# Mutating a minibinder against an HTH arsR-type domain-containing protein

Target, an HTH arsR-type domain-containing protein: MLEALFGNSTIEKILFTLLVYGEGYALGIAKTFNAPVNRIQQQLRRLENGGIVASRLIGKVRIYSLNPRYPFLKELQAFLTKAYEFIPEKEKEAYYRKRTRPRRAGKPL

Starting minibinder: SEADVDLTGLSEDEKTIVLGLAAMAKIRAALRAQGWTPDEPDPPEPKTNPLGLTWEEEDRMARLIMAYIWGTPEEAEAARRAQ

Predicted starting complex, target first:
């Protein structure tokens, strides 16, 4: 879908993953797409340096999300949500529907 | 002088596309400012994440963390037992 802008699908895959799942980590994203983890990690770092994604460190693992303070977050999310409608159903099934929908932390009431 | 995007007369779907493409162009510019190109070679493959875990260790720890963030207490306990 976004290959015309980025010349390959790596950025698209990261952005849709963070849109759909809310959060992700480098190896989890790499395994979903059968991509080298160092490629995913490098782009996540650049997206974070550019303010598009944010991360937090939990133990020795860095967890990424779309940055709530990114100035164009609403425009980005609206565009990605619209673009997601045009992803083929086979691709959605393979990459973006492997887990049940995200839930809040598991503390009841 | 330079073309600003004029949204007058656009539908809501058209506004979403135009503003979204502008946001994507800004993301592309931010990546290029850090040396990204569409066809760049992959960086060297380290055997560990930046904090010293093997990638397999990161995966296992991250699944536990994600179960605590997104899961019920029962799901988090199940993830712990499965490791």
């Amino acid at each position: 879908m976004l290959e015309a802008l980025f010349g390959n699908s790596t950025i698209e895959k990261i952005l849709f993953t963070l849109l759909v799942y809310g959060e992700g980590y480098a190896l989890g994203i790499a395994k979903t797409f059968n991509a080298p983890v160092n490629r995913i990690q490098q782009q996540l770092r650049r997206l974070e340096n550019g303010g598009i994604v944010a991360s937090r460190l939990i133990g020795k693992v860095r967890i990424y999300s779309l940055n709530p303070r990114y100035p164009f977050l609403k425009e980005l999310q609206a565009f990605l949500t619209k673009a997601y409608e045009f992803i083929p159903e086979k691709e959605k099934e393979a990459y973006y529907r492997k887990r049940t929908r995200p839930r809040r932390a598991g503390k009841p009431l | 002088s330079e073309a600003d995007v004029d949204l007058t007369g656009l539908s809501e779907d058209e506004k979403t596309i135009v503003l979204g493409l502008a946001a994507m162009a800004k993301i592309r510019a931010a990546l290029r400012a850090q040396g990204w190109t569409p066809d760049e070679p992959d960086p060297p493959e380290p055997k560990t994440n930046p904090l010293g875990l093997t990638w397999e260790e990161e995966d296992r720890m991250a699944r536990l963390i994600m179960a605590y963030i997104w899961g019920t207490p029962e799901e988090a306990e199940a993830a712990r037992r499965a490791q």

All structures and outcomes here are a model's predictions, plausible but unverified by experiment.

## E40S/D59M

Swap in E40S/D59M and predicted binding ends up far weaker. In the starting sequence, loop residue E40 bonds to target Q43 and R46, while helix 2 residue D59 hydrogen-bonds to target Y25 and pairs with K31. The variant cannot be placed reliably on the target, perhaps because two salt bridges disappear together. The start remains the parent sequence.

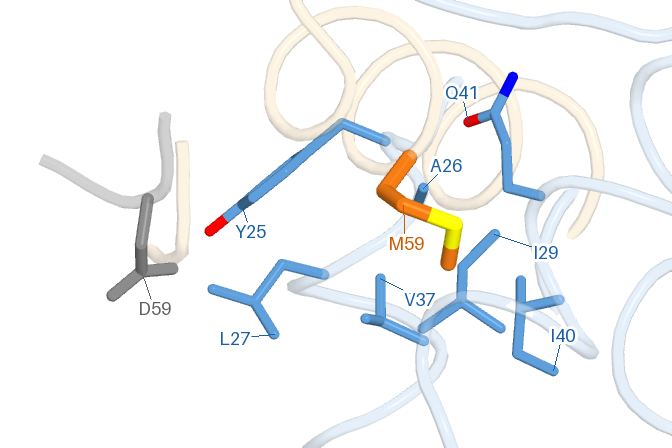
D59M, overlaid on the earlier pose near target Y25, L27 and V37, with the old side chain gray, the new one orange and target residues blue. Here and below, any dashes link polar atoms that lie close in one sampled model; the discussion ignores those that don't recur across predictions.

## W36K/E45A

In the W36K/E45A variant, the modelled interaction is greatly weakened, and both mutations are dropped. The parent's loop rests W36 against target F6 and R46, and E45 against target N38. No dependable binding mode remains. Lysine plausibly lacks the breadth to cover F6 and brings a positive charge near R46.

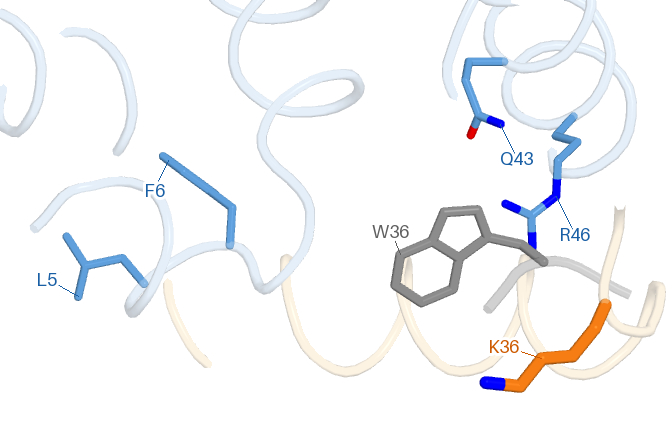
W36K beside target L5, F6, Q43 and R46.

## L19V/Q34R

Built from the parent sequence, L19V/Q34R is predicted to be much the weaker binder and is discarded. In helix 1, L19 originally touches target E75, while Q34 hydrogen-bonds to target N49 and the R46 backbone. The variant's placement is uncertain, but replacing a neutral amide with arginine beside target R46 could introduce repulsion.

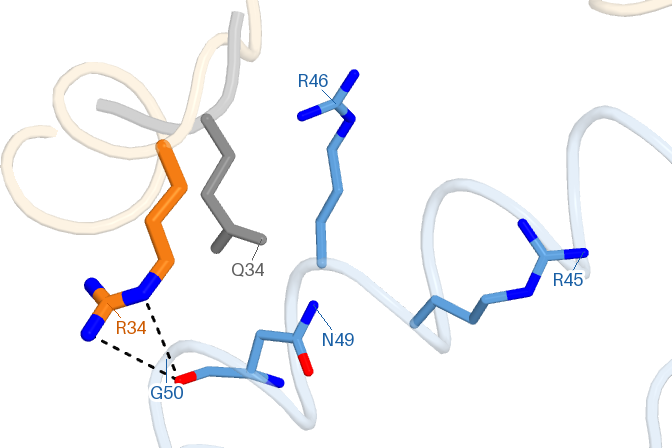
Q34R beside target R45, R46 and N49.

## N49R/E58L

With N49R/E58L swapped in, expected binding is weaker, so the parent sequence stays. Binder N49 loses its hydrogen bond to the target K60 backbone. E58 lies against target Y25 and V61 and bonds to the L27 backbone, whereas leucine only grazes L27 and V61. Binder P38 also releases target G7 and N8. The lost backbone bonds may explain the decline.

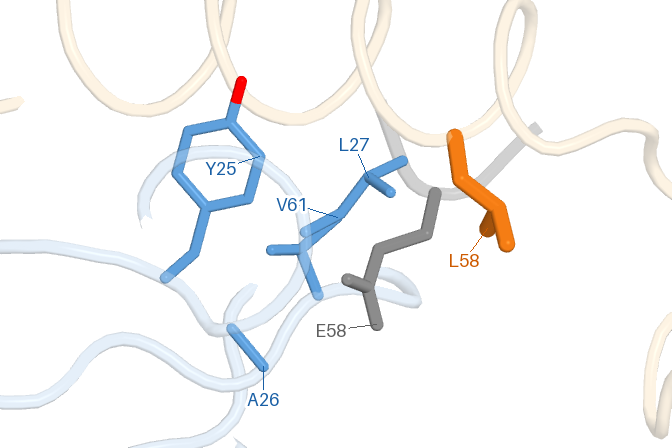
E58L among target Y25, L27 and V61.

## L53Y/T72Y

In the L53Y/T72Y variant, the predicted interaction is about the same, and neither mutation is kept. Binder Y53 leans on target K60 as leucine does. Y72 meets target P102, where threonine only brushes R103. Added packing may be offset by the loosening of binder P38 and E45.

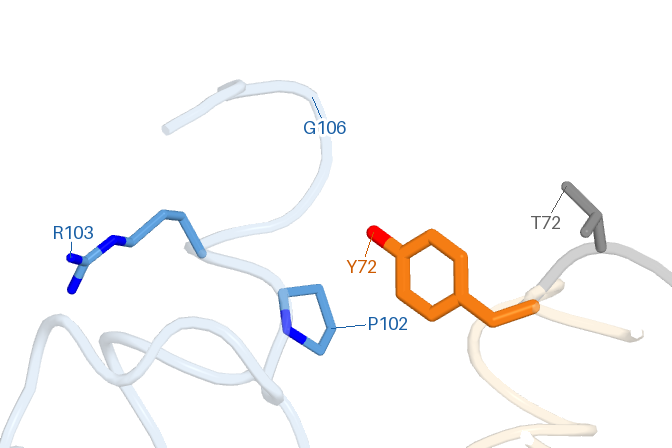
T72Y near target P102 and R103.

## E40R/E75F

The E40R/E75F variant is computed to bind far more weakly than the parent sequence and is rejected. Binder E40 gives up target Q43 and R46, and binder E75 in helix 3 gives up its salt bridge to target R103. Neither replacement finds a steady partner. At least one of these acids probably matters for complementing the target's arginines.

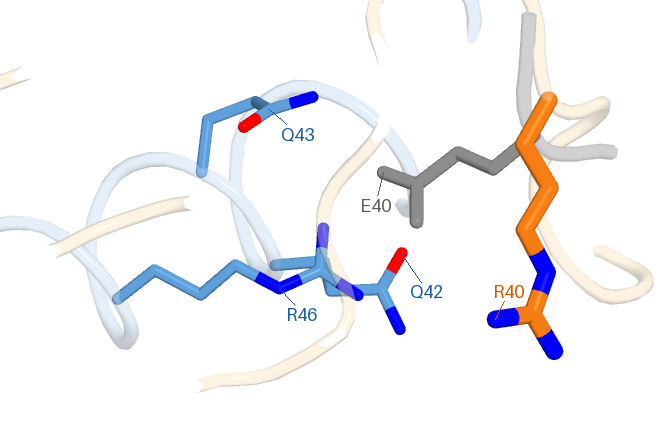
E40R near target Q42, Q43 and R46.

## A3L/W70Y

Swap in A3L/W70Y and the binder ends up stronger in the prediction, becoming the new parent sequence. Near the N-terminus, L3 reaches target F72 and E75, where alanine has no lasting contact. In helix 2, W70 lies against target E23, R99, P102 and R103; tyrosine keeps E23, meets I63 and hydrogen-bonds to R56. Either the added nonpolar surface or the new bond could be responsible. Binder P38 again loses its contacts, so they appear dispensable.

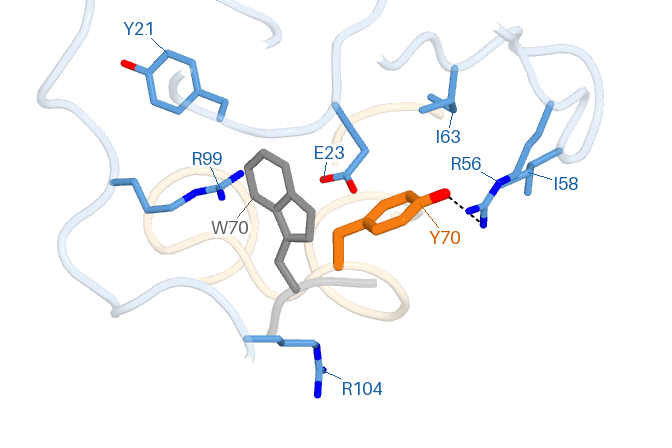
W70Y among target E23, R56, I63 and R99.

## T16I/I69R

In the T16I/I69R variant, modelled affinity is preserved, and the parent sequence stands. Binder I16 covers target A78 and K82 just as threonine does. R69 trades packing against target I58 for a salt bridge with E23, but sits near the positive R56. Binder Y70 shifts its hydrogen bond from target R56 to E23. These changes may cancel.

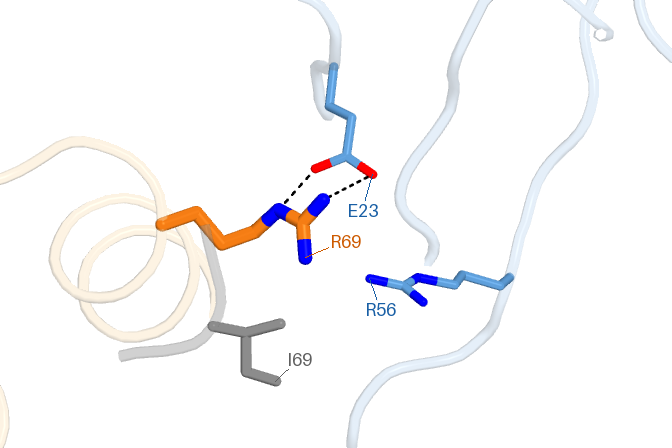
I69R near target E23 and R56, with the old binder overlaid on the new pose.

## L3A/K26E/L64I

Made from the parent sequence, L3A/K26E/L64I is the weaker predicted binder and is set aside. Alanine at binder position 3 abandons target F72 and E75. E26 still touches target F72, and position 64 has no stable target contact either way. Losing L3 is the most visible explanation, although the charge reversal at 26 may contribute.

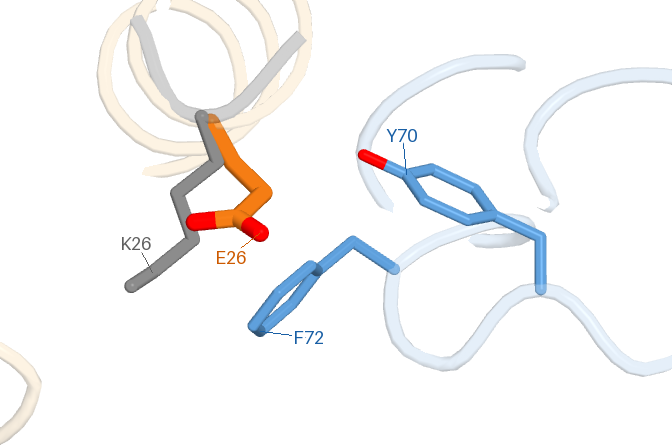
K26E beside target Y70 and F72.

## E58F/A62L/Y70W

Introduce E58F/A62L/Y70W into helix 2 and computed binding falls sharply, so none is retained. F58 touches target L27 but cannot reproduce glutamate's bond to its backbone. L62 adds target V61 to alanine's contact with Y25, and W70 lies against target E23, R56 and I58 without the hydrogen bond. Extra bulk seems a poor substitute for well-placed polar groups.

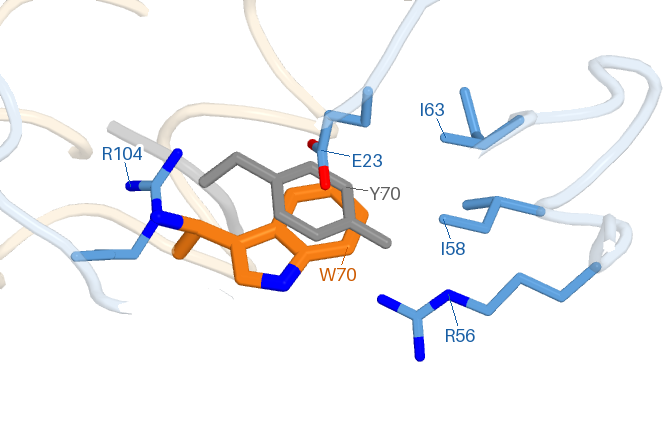
Y70W among target E23, R56, I58 and I63.

## W55M/D59I

In the W55M/D59I variant, the predicted interaction is weakened, and the pair is dropped. Binder W55 normally covers target V37, while D59 engages target Y25, L27 and K31. Neither replacement holds a contact. This end of helix 2 appears to need the large ring, the carboxylate or both.

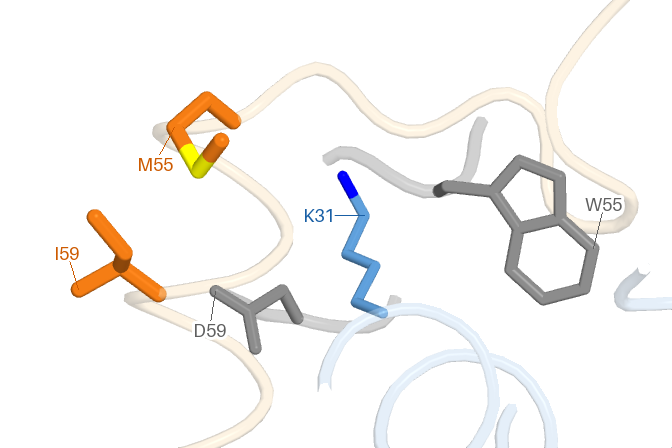
D59I and W55M with target K31, the old binder overlaid on the new pose.

## T16I/A23V/P46R

The T16I/A23V/P46R variant is predicted to bind more strongly than the parent sequence and replaces it. In helix 1, V23 settles against target Y70, F72 and L76, which alanine only skims. I16 retains target A78 and K82, and binder R46, like proline, scarcely reaches target N38. Elsewhere, binder I17 gains target F79 and E40 gains target R39. Better filling of a hydrophobic patch by valine is a reasonable explanation, though it is not tested alone.

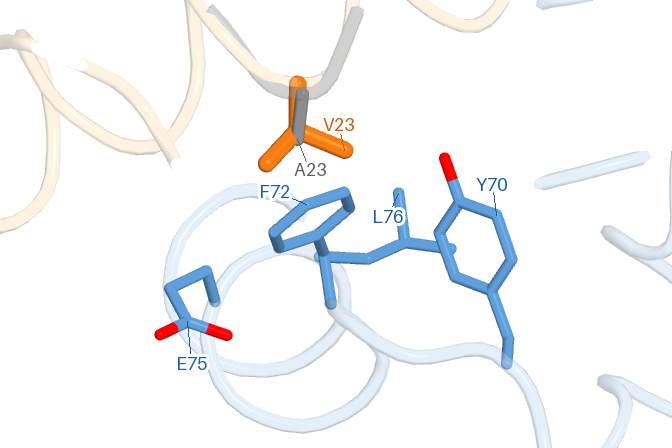
A23V among target Y70, F72, E75 and L76.

## K26N/I69R

Swap in K26N/I69R and the binder is expected to bind much like the parent sequence, which stays. N26 keeps lysine's contact with target F72 and adds a hydrogen bond to target Y70. R69 replaces glancing contacts with a bridge to target E23, again close to R56. Repulsion there may offset the new bonds.

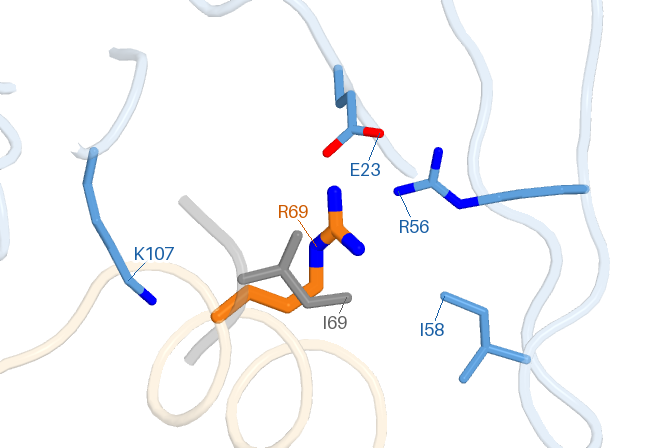
I69R near target E23, R56, I58 and K107.

## L19D/P43R/E45Y

In the L19D/P43R/E45Y variant, modelled binding is weakened, and nothing carries forward. D19 puts an acid where leucine meets target E75. Binder P43 lies across target N38, R39 and Q42; arginine bonds to Q42 but approaches target R46. Y45 exchanges a faint touch on target N38 for packing against V37. The like-charge pairings probably outweigh these additions.

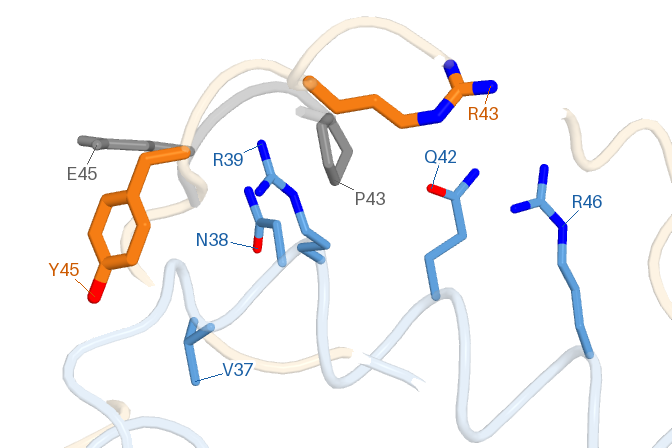
P43R and E45Y near target V37, N38, Q42 and R46.

## T8A/E45P/R46T

Derived from the parent sequence, T8A/E45P/R46T is predicted to be neither stronger nor weaker and is not adopted. Binder position 8 has no steady partner before or after, and position 45 still only brushes target N38. T46 gains a hydrogen bond to N38, apparently worth little in this loop.

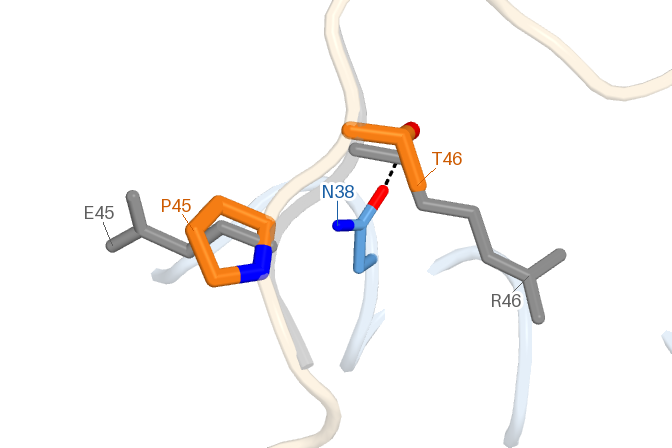
R46T and E45P beside target N38.

## E45Q/E75D

With E45Q/E75D swapped in, computed affinity stays about level, leaving the parent sequence unchanged. Binder Q45 remains marginal, near target P36 and N38. The shorter D75 loses glutamate's contact with target R101, suggesting that this contact contributes little.

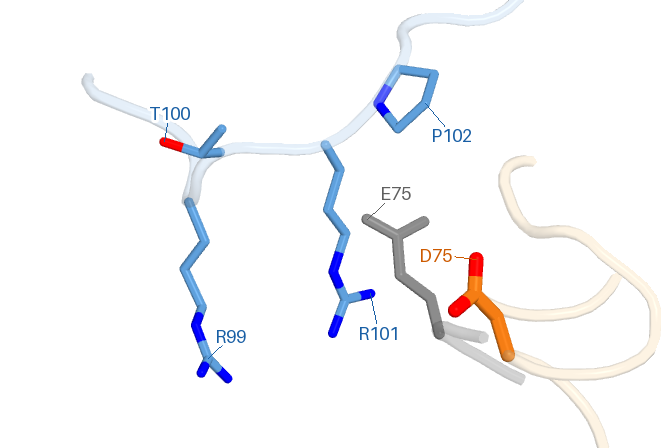
E75D near target R99, R101 and P102.

## M61K/I69R

In the M61K/I69R variant, the predicted interaction is maintained, and the parent sequence is kept. In helix 2, K61 rests against target V61, which methionine hardly reaches. R69 once more finds both target E23 and the like-charged R56, while binder E40 and P41 lose bonds to target R39. Gains and losses seem to balance.

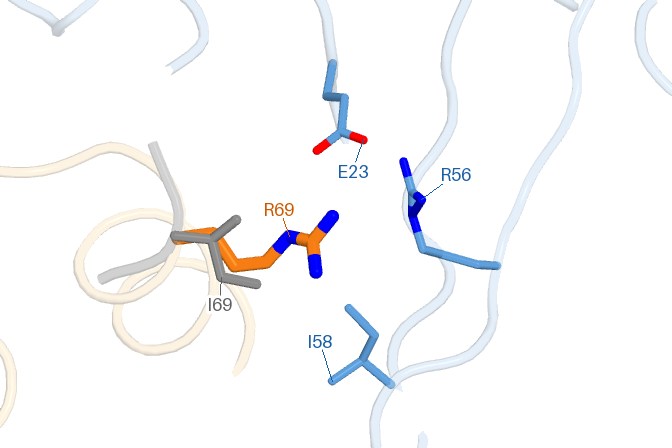
I69R beside target E23, R56 and I58.

## I27A/P44E/E45L

Built on the parent sequence, I27A/P44E/E45L is a far weaker binder in the model and is discarded. Binder I27 nestles among target F6, I52 and L76, but alanine retains only I52. Loop positions 44 and 45 lose their slight contact with target N38, with L45 now grazing target S9. The whole binder shifts, plausibly because helix 1 has lost a hydrophobic anchor, though removing P44 could also loosen the loop.

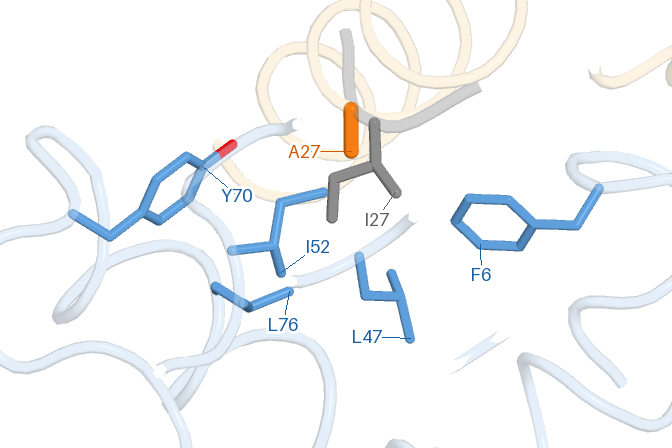
I27A among target F6, I52 and L76.

## L51E/M61K

Swap in L51E/M61K and predicted binding ends up stronger, so both are kept. Loop residue E51 preserves leucine's packing against target L57 and K60 and adds a salt bridge to R62. K61 again firms up the contact with target V61. Since M61K brings no net gain alongside I69R, the new salt bridge is the likelier cause, although neither mutation is tested alone.

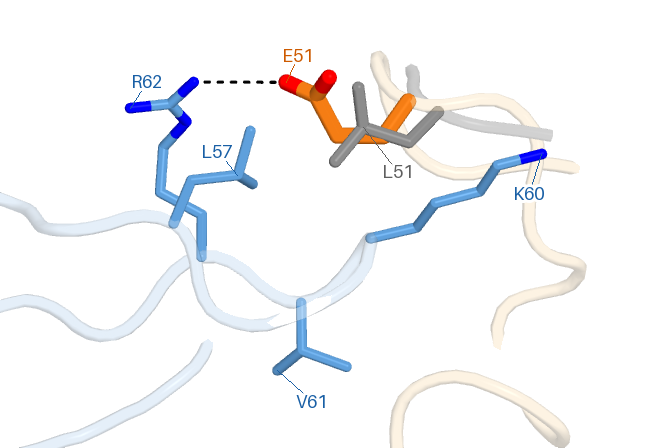
L51E among target L57, K60, V61 and R62.

## The resulting design

The best design overall carries A3L/T16I/A23V/P46R/L51E/M61K/W70Y and is predicted to bind far more strongly than the start.

Final sequence: SELDVDLTGLSEDEKIIVLGLAVMAKIRAALRAQGWTPDEPDPPERKTNPEGLTWEEEDRKARLIMAYIYGTPEEAEAARRAQ

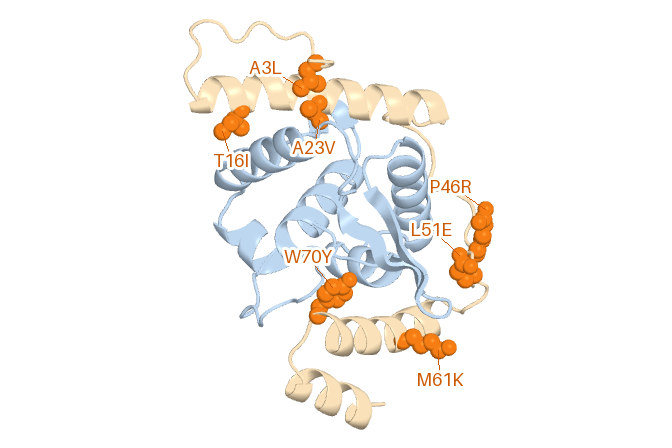
The whole final complex, with the target pale blue, the binder pale orange and side chains that differ from the start as orange spheres.

## What this target wants from a binder

Every variant combines mutations, so preferences at single positions are inferences. The predictions favor a hydrophobic face on binder helix 1, where V23, M24, I27 and L31 cover the target surface around F6, I52, F72, L76 and F79. Leucine at binder position 3 and tryptophan at 36 extend that face, with a neutral amide at 34 bonding along its edge.

Across the binder's long loop and helix 2, they favor acids with specific partners: E40 for target R39 and R46, E51 for target R62, E58 for the target L27 backbone, and D59 for target Y25 and K31. A large aromatic suits binder position 55, and a hydrogen-bonding tyrosine suits 70. Binder positions 45, 46 and 69 tolerate some change with little predicted effect.

The predictions disfavor shrinking the hydrophobic anchors, replacing the bonded acids with nonpolar side chains, and placing like charges beside target R46 or E75. A new salt bridge looks most useful when it preserves existing packing and has no like charge next to it.